# Reviewing nanobody mutations against a bacterial FMN-dependent NADH-azoreductase

Target, the azoreductase: MTHILIVESSPRGTESASRKLTGKLRERLEMQYPEATIIERDLVKDALPQLDQPTLKAISTKDPVEAESLKEAAYLSDQLVDELMMSDLLVIACPMWNFGIPPSLKAWIDYVVRAGKTFNYAGAG

Starting binder, a nanobody: QVQLVESGGGLVQAGDSLTLSCAASGRTDSANAYGWFRQHPGKEREFVASIFRFTGRPYYADSVKGRFTISRDDVKNMVYLQMNSLKPEDTAVYYCAATSTLPRYGKSEDYDYWGQGTQVTVSS

Co-folded model of the target and the binder:
Amino acid sequence: MTHILIVESSPRGTESASRKLTGKLRERLEMQYPEATIIERDLVKDALPQLDQPTLKAISTKDPVEAESLKEAAYLSDQLVDELMMSDLLVIACPMWNFGIPPSLKAWIDYVVRAGKTFNYAGAG
Amino acid sequence: QVQLVESGGGLVQAGDSLTLSCAASGRTDSANAYGWFRQHPGKEREFVASIFRFTGRPYYADSVKGRFTISRDDVKNMVYLQMNSLKPEDTAVYYCAATSTLPRYGKSEDYDYWGQGTQVTVSS
């Protein structure tokens, strides 16, 4: 079964032009992959906590995380990495903002781009 | 669609070790996470350990940290729970669980598939 992950970062909710385009893309994907599982990760509706650099380094390991505050961040990171790694197709909806990406999308990247986890899977393939 | 069969339970003495096994079959390619839960007589199932499929990071309940180890074998579709330094308080029916969703920490209601359970009895 094909797994498709759509990551939405538009700040304007359901009436935005970016979200309308994402909706049309989803309809096309449903037509082309009628048996596919499509997951939407809406980073505006379900905002991710920001991480500092020590926390980012701590959550990159395979070892158990003992500190309670680090455990929450590590668990969320593991959920998001597994969501990404299950997908066969990734769609990133990223509106144009002042020569950069939305802060919400940067937060998602911080959770999922982990040395030896998501990067190695891409590099090893 | 995922079938889970636990094995390895039994009667042991306090301080002993025991390894539980969970054989997964069916559409195991859709499983995101595996967990072990246990149920003491007259109580609701409580979280013991979990492991994510792709990151492989284990999570443990405080009551078992340092004594229990969860692991997976993707080739054999097996999930294990190594239980060391067993205490009478560990006496329970142990359940293997799996989910195709993203389970919250320790929440049994987020797991879709369950085994029949295996009894572990620790005598003093």

The starting nanobody sat on a helical stretch of the target that presents Y75, D78, Q79, D82, M85 and M86, a mix of acidic, polar and hydrophobic side chains. Its CDR2 loop supplied most of the contacts, with CDR3 alongside. Residues are numbered sequentially along each chain, not by an antibody scheme. All structures and effects on binding described here are computed predictions, not measurements.

## 1. Positions 59 and 100

The first variant changed Y to N at position 59 and S to G at position 100. The predicted effect was strongly negative, with no reliable binding pose. Binder Y59 in CDR2 had packed against target K71, Y75 and D78 and hydrogen-bonded to D78 and the helix backbone, while S100 in CDR3 only grazed target M86. Losing the ring is a plausible cause, but glycine may also have loosened CDR3.

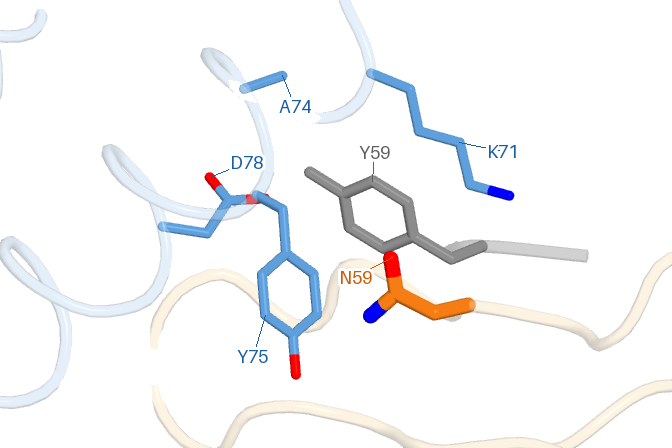
Y to N at position 59 beside target K71, A74, Y75 and D78, with the old side chain gray, the new one orange and target residues blue. Throughout, dashed lines are the polar contacts of just the one model drawn; some don't hold up in repeat predictions, and the text doesn't count them.

## 2. Position 33

Changing A to S at position 33, in CDR1, had a positive predicted effect. Neither residue touched the target consistently, and elsewhere binder Y59 stopped packing on target D78, so the contacts do not explain the gain. This variant became the best design so far.

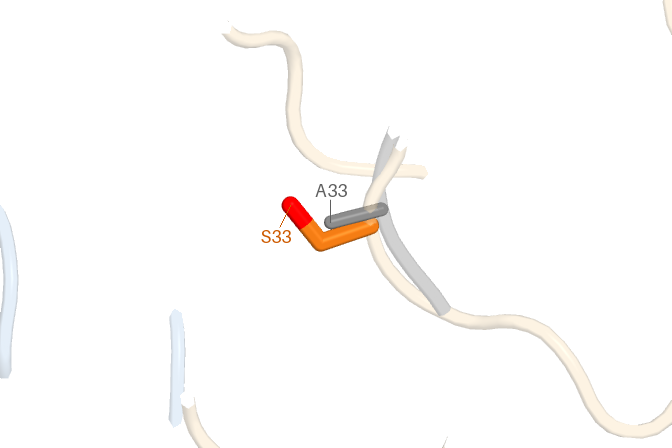
A to S at position 33, with no target residue close enough to draw.

## 3. Position 52

With F to P at position 52, the predicted effect was neutral, and the mutation was not kept. The CDR2 phenylalanine had lain across target Y75, D78, Q79 and D82, whereas proline reached only D78. Binder S33 gained a hydrogen bond to target Q79, while binder P103 traded its own for packing. Such adjustments may have offset the smaller side chain.

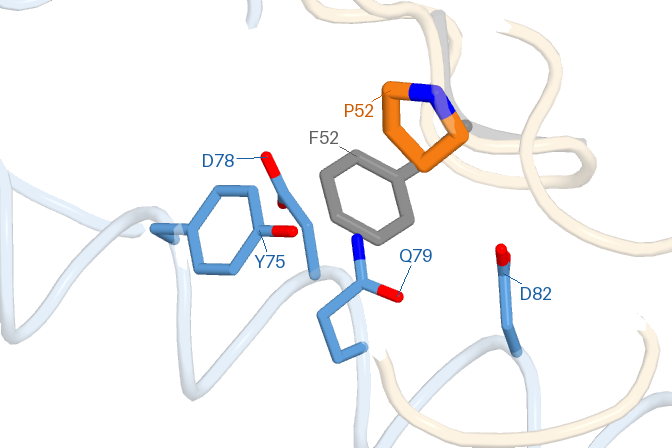
F to P at position 52, with target Y75, D78, Q79 and D82.

## 4. Positions 54 and 105

This variant paired F to Y at position 54 with Y to T at position 105, and the predicted effect was negative. In CDR2, Y54 preserved the backbone hydrogen bond to target D82 and the packing on D82, M85 and M86. In CDR3, Y105 had rested on target K71 and Y75, but threonine hardly reached Y75. That points toward position 105, although the mutations were not separated.

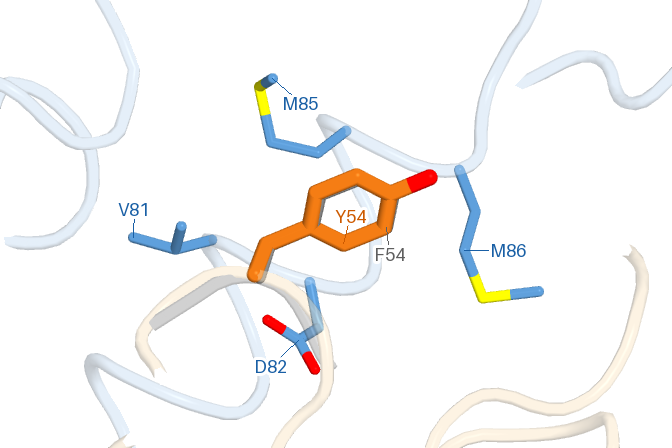
F to Y at position 54, with target V81, D82, M85 and M86.

## 5. Position 104

A strongly negative predicted effect followed from R to Y at position 104. The CDR3 arginine had only brushed target Y75 and Q79. Tyrosine formed a hydrogen bond to the backbone of target A47, while its neighbor P103 lost a backbone hydrogen bond to target Y75. The arginine may have supported the loop's shape or complemented the acidic surface, roles that its sparse contacts would not reveal.

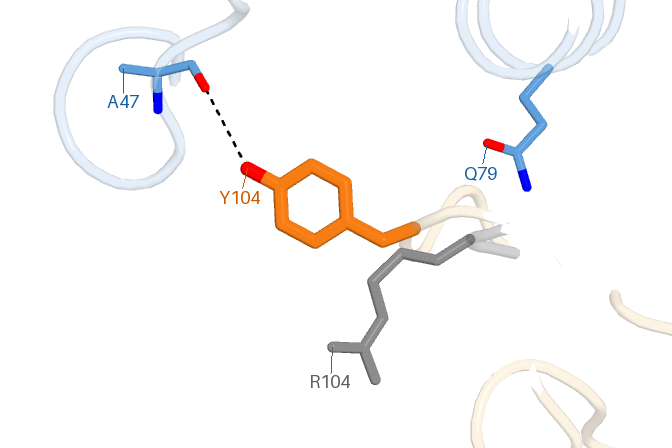
R to Y at position 104, with target A47 and Q79 and the old binder laid onto the new pose.

## 6. Position 27

For R to S at position 27, the predicted effect was negligible. This CDR1 position made no lasting target contact with either side chain, which fits the result. The best design so far kept its arginine.

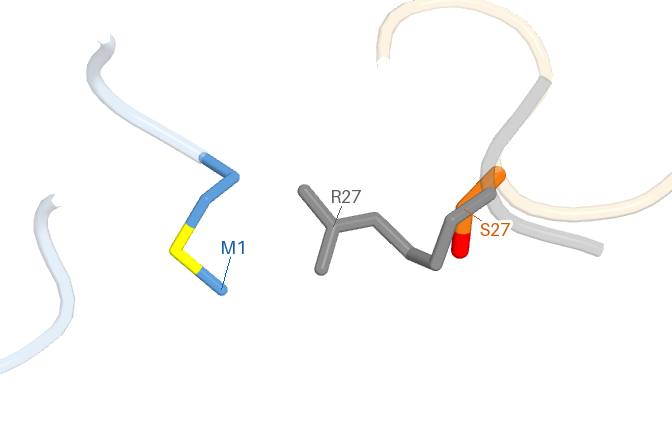
R to S at position 27, with target M1.

## 7. Position 52

The mutation F to K at position 52 had a strongly negative predicted effect. The complex no longer settled into a dependable pose. Lysine might look suited to target D78 and D82, but phenylalanine had been packing against them and against Y75 and Q79. Burying a charge is costly unless its partners are well placed, and this spot probably preferred a nonpolar cover.

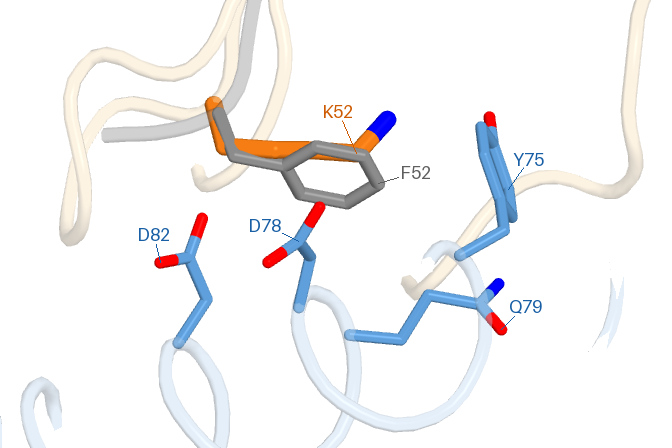
F to K at position 52, laid onto the earlier pose, with target Y75, D78, Q79 and D82.

## 8. Positions 54 and 59

Combining F to V at position 54 with Y to S at position 59 gave a strongly negative predicted effect. The binder shifted, and V54 touched target I39 instead of D82, M85 and M86. S59 retained packing on target Y75 but none of the tyrosine's hydrogen bonds. Binder R53 also lost its backbone bond to target D82. Removing both rings apparently unseated CDR2, though the share of each is unknown.

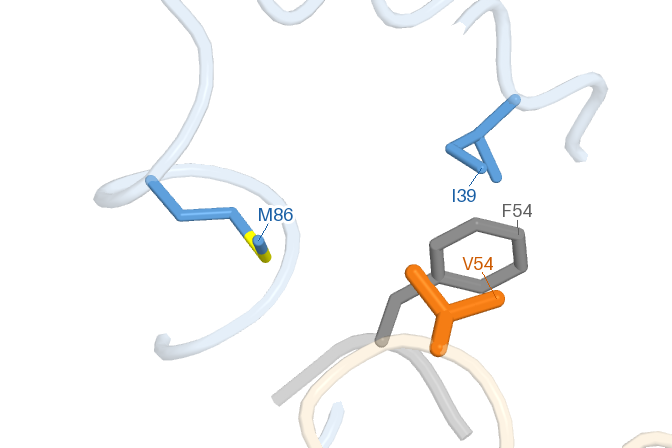
F to V at position 54, with target I39 and M86 and the old binder laid onto the new pose.

## 9. Position 105

The predicted effect of Y to K at position 105 was strongly negative. No trustworthy pose remained. The tyrosine had packed on target K71 and Y75, so lysine probably both removed a flat packing surface and brought a positive charge near K71.

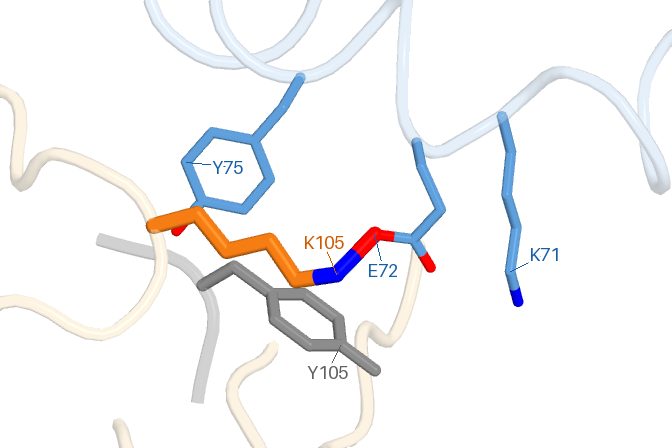
Y to K at position 105, with target K71, E72 and Y75.

## 10. Positions 52 and 100

Next came F to L at position 52 and S to T at position 100, with a positive predicted effect. Leucine kept the packing on target D78, Q79 and D82 but let go of Y75. The pose shifted, and binder T55 moved from target D78 and V81 to D82, hydrogen-bonding through both backbone and side chain.

Position 100 had no steady contact before or after. A smaller hydrophobic residue at 52 may have let CDR2 reseat, but an indirect contribution from T100 cannot be excluded. Both mutations were carried forward.

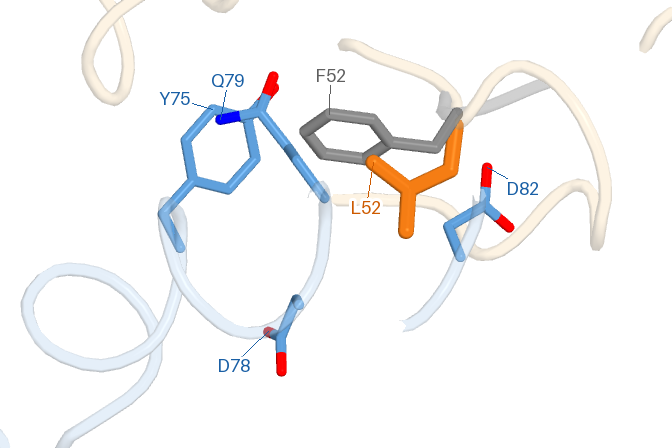
F to L at position 52, with target Y75, D78, Q79 and D82 and the old binder laid onto the new pose.

## 11. Position 32

Changing N to K at position 32 produced a positive predicted effect. In the best design so far, this CDR1 asparagine had no stable contact. Lysine formed a salt bridge with target E83, which apparently outweighed its proximity to the positively charged target R41. K32 was retained.

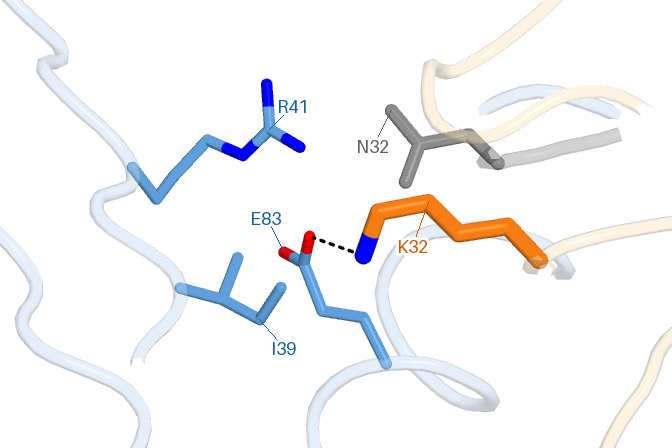
N to K at position 32, with target I39, R41 and E83.

## 12. Positions 55 and 102

For T to S at position 55 together with L to P at position 102, the predicted effect was strongly negative. Serine kept the hydrogen bonding to target D82 but lost the packing. The CDR3 leucine had packed on target R41, Q79 and L80, and proline reached only Q79.

Binder K32 also lost its salt bridge, and binder D29 and Y60 lost hydrogen bonds to target T37 and K71. Reduced packing or a proline-constrained loop could have spread the disruption, but neither mutation was tried alone.

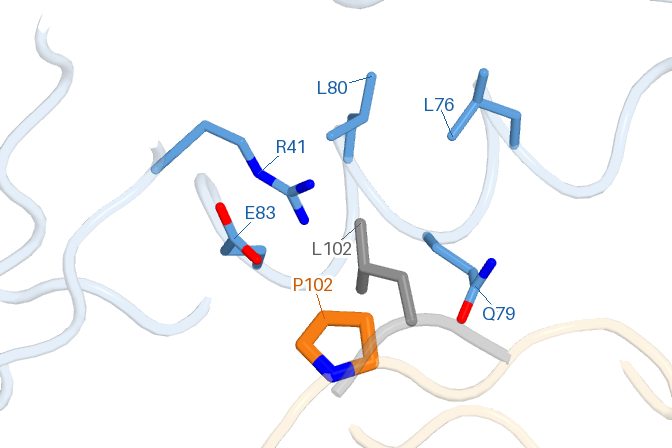
L to P at position 102, with target R41, L76, Q79, L80 and E83.

## 13. Position 52

With L to N at position 52, the predicted effect was strongly negative. Leucine had covered target D78, Q79 and D82, while asparagine yielded no convincing pose. The two are similar in size, so polarity is the likelier explanation. That reading also fits the tolerance of phenylalanine and proline and the poor result with lysine.

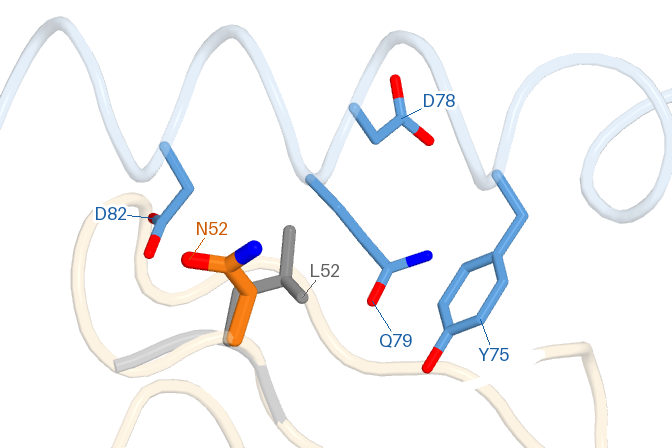
L to N at position 52, laid onto the earlier pose, with target Y75, D78, Q79 and D82.

## 14. Positions 105 and 112

This variant carried Y to F at position 105 and D to L at position 112, and its predicted effect was about neutral. F105 still packed on target E72 and Y75, though no longer on K71. Position 112, also in CDR3, stayed clear of the target. The tyrosine hydroxyl therefore seemed dispensable, unless the mutations offset each other. Neither was kept.

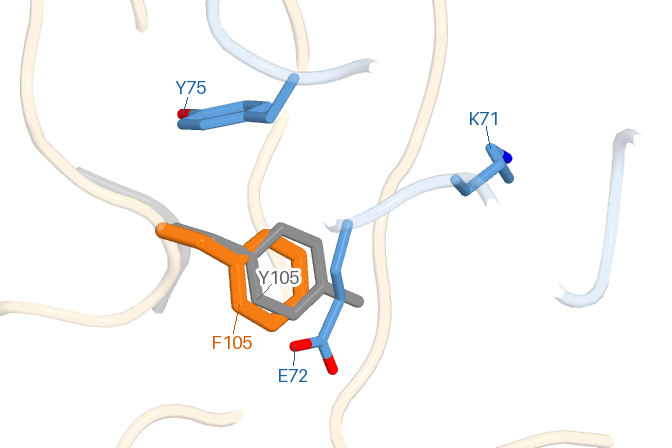
Y to F at position 105, with target K71, E72 and Y75.

## 15. Position 58

The mutation P to T at position 58, in CDR2, had essentially no predicted effect. Proline had made no steady contact. Threonine formed a backbone hydrogen bond to target K71, but binder Y60 lost its bond to the same residue, suggesting an even trade. Proline stayed.

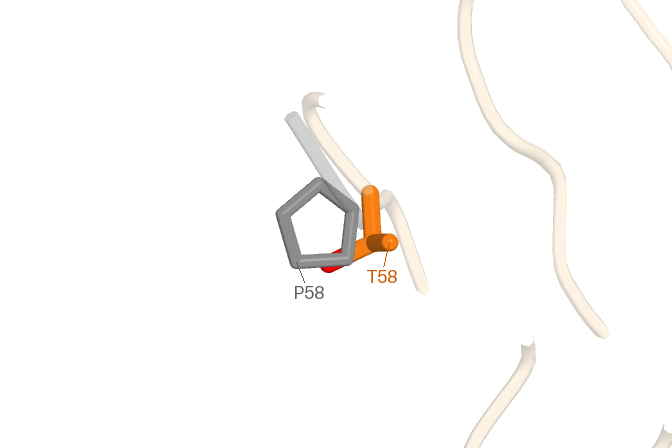
P to T at position 58, with no target residue close enough to draw.

## 16. Position 105

A negative predicted effect came from Y to H at position 105. Histidine packed on target E72 and Y75 but not K71, and binder Y60 lost its backbone bond to K71. The phenylalanine variant had shared those losses with no overall penalty, so they do not explain the result. Histidine's smaller, more polar ring may simply have packed less well.

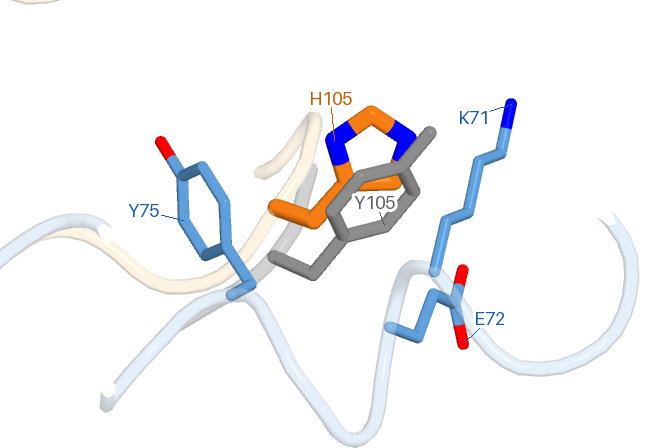
Y to H at position 105, with target K71, E72 and Y75.

## 17. Positions 30 and 31

Pairing S to R at position 30 with A to V at position 31 had a positive predicted effect. In CDR1, S30 had only skimmed target T37. Arginine packed on target I39 and hydrogen-bonded to the backbone of I38, despite lying near the like-charged target R26. Binder D29 also gained packing on target T37.

Position 31 made no steady contact either way. The longer reach onto the target's strand is a plausible cause, though V31 may have helped shape the loop. Both mutations were kept.

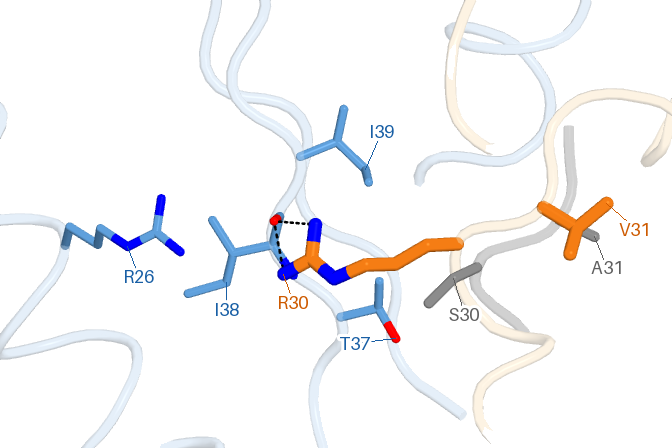
S to R at position 30 and A to V at position 31, with target R26, T37, I38 and I39.

## The resulting design and what the target favors

Variant 17 was the best overall: QVQLVESGGGLVQAGDSLTLSCAASGRTDRVKSYGWFRQHPGKEREFVASILRFTGRPYYADSVKGRFTISRDDVKNMVYLQMNSLKPEDTAVYYCAATTTLPRYGKSEDYDYWGQGTQVTVSS

It carried R30, V31, K32, S33, L52 and T100. Its predicted improvement over the start was large, and its interface was modelled with confidence.

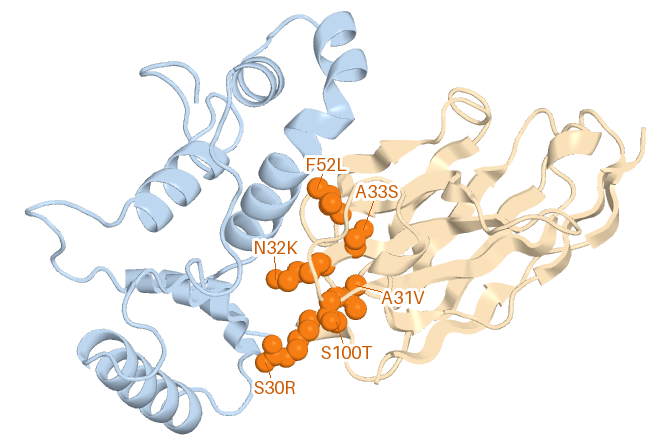
The final complex, with the target pale blue, the binder pale orange and side chains that differ from the start as orange spheres.

The predictions favored a binder that held the target's helical face with CDR2. Binder positions 53 to 55 hydrogen-bonded to target D82 through their backbone, and binder R57 formed a salt bridge with target D78. Position 52 called for a nonpolar side chain, with leucine in the best design. Aromatic residues appeared to suit position 54, against target M85 and M86, and position 59, against target Y75 and D78, although both were changed only in paired mutations.

In CDR3, the predictions favored tyrosine or probably phenylalanine at 105 against target Y75, arginine over tyrosine at 104 and, less certainly, leucine at 102 against target R41, Q79 and L80. At the edge of the site, long basic CDR1 side chains fitted well, with K32 reaching target E83 and R30 reaching target I38 and I39.

The predictions argued against lysine or asparagine at 52, lysine or histidine at 105, and shrinking the rings at 54 and 59 together. Although this surface is rich in acidic residues, added positive charge was predicted to help at the rim and to hurt where it replaced a packed aromatic ring.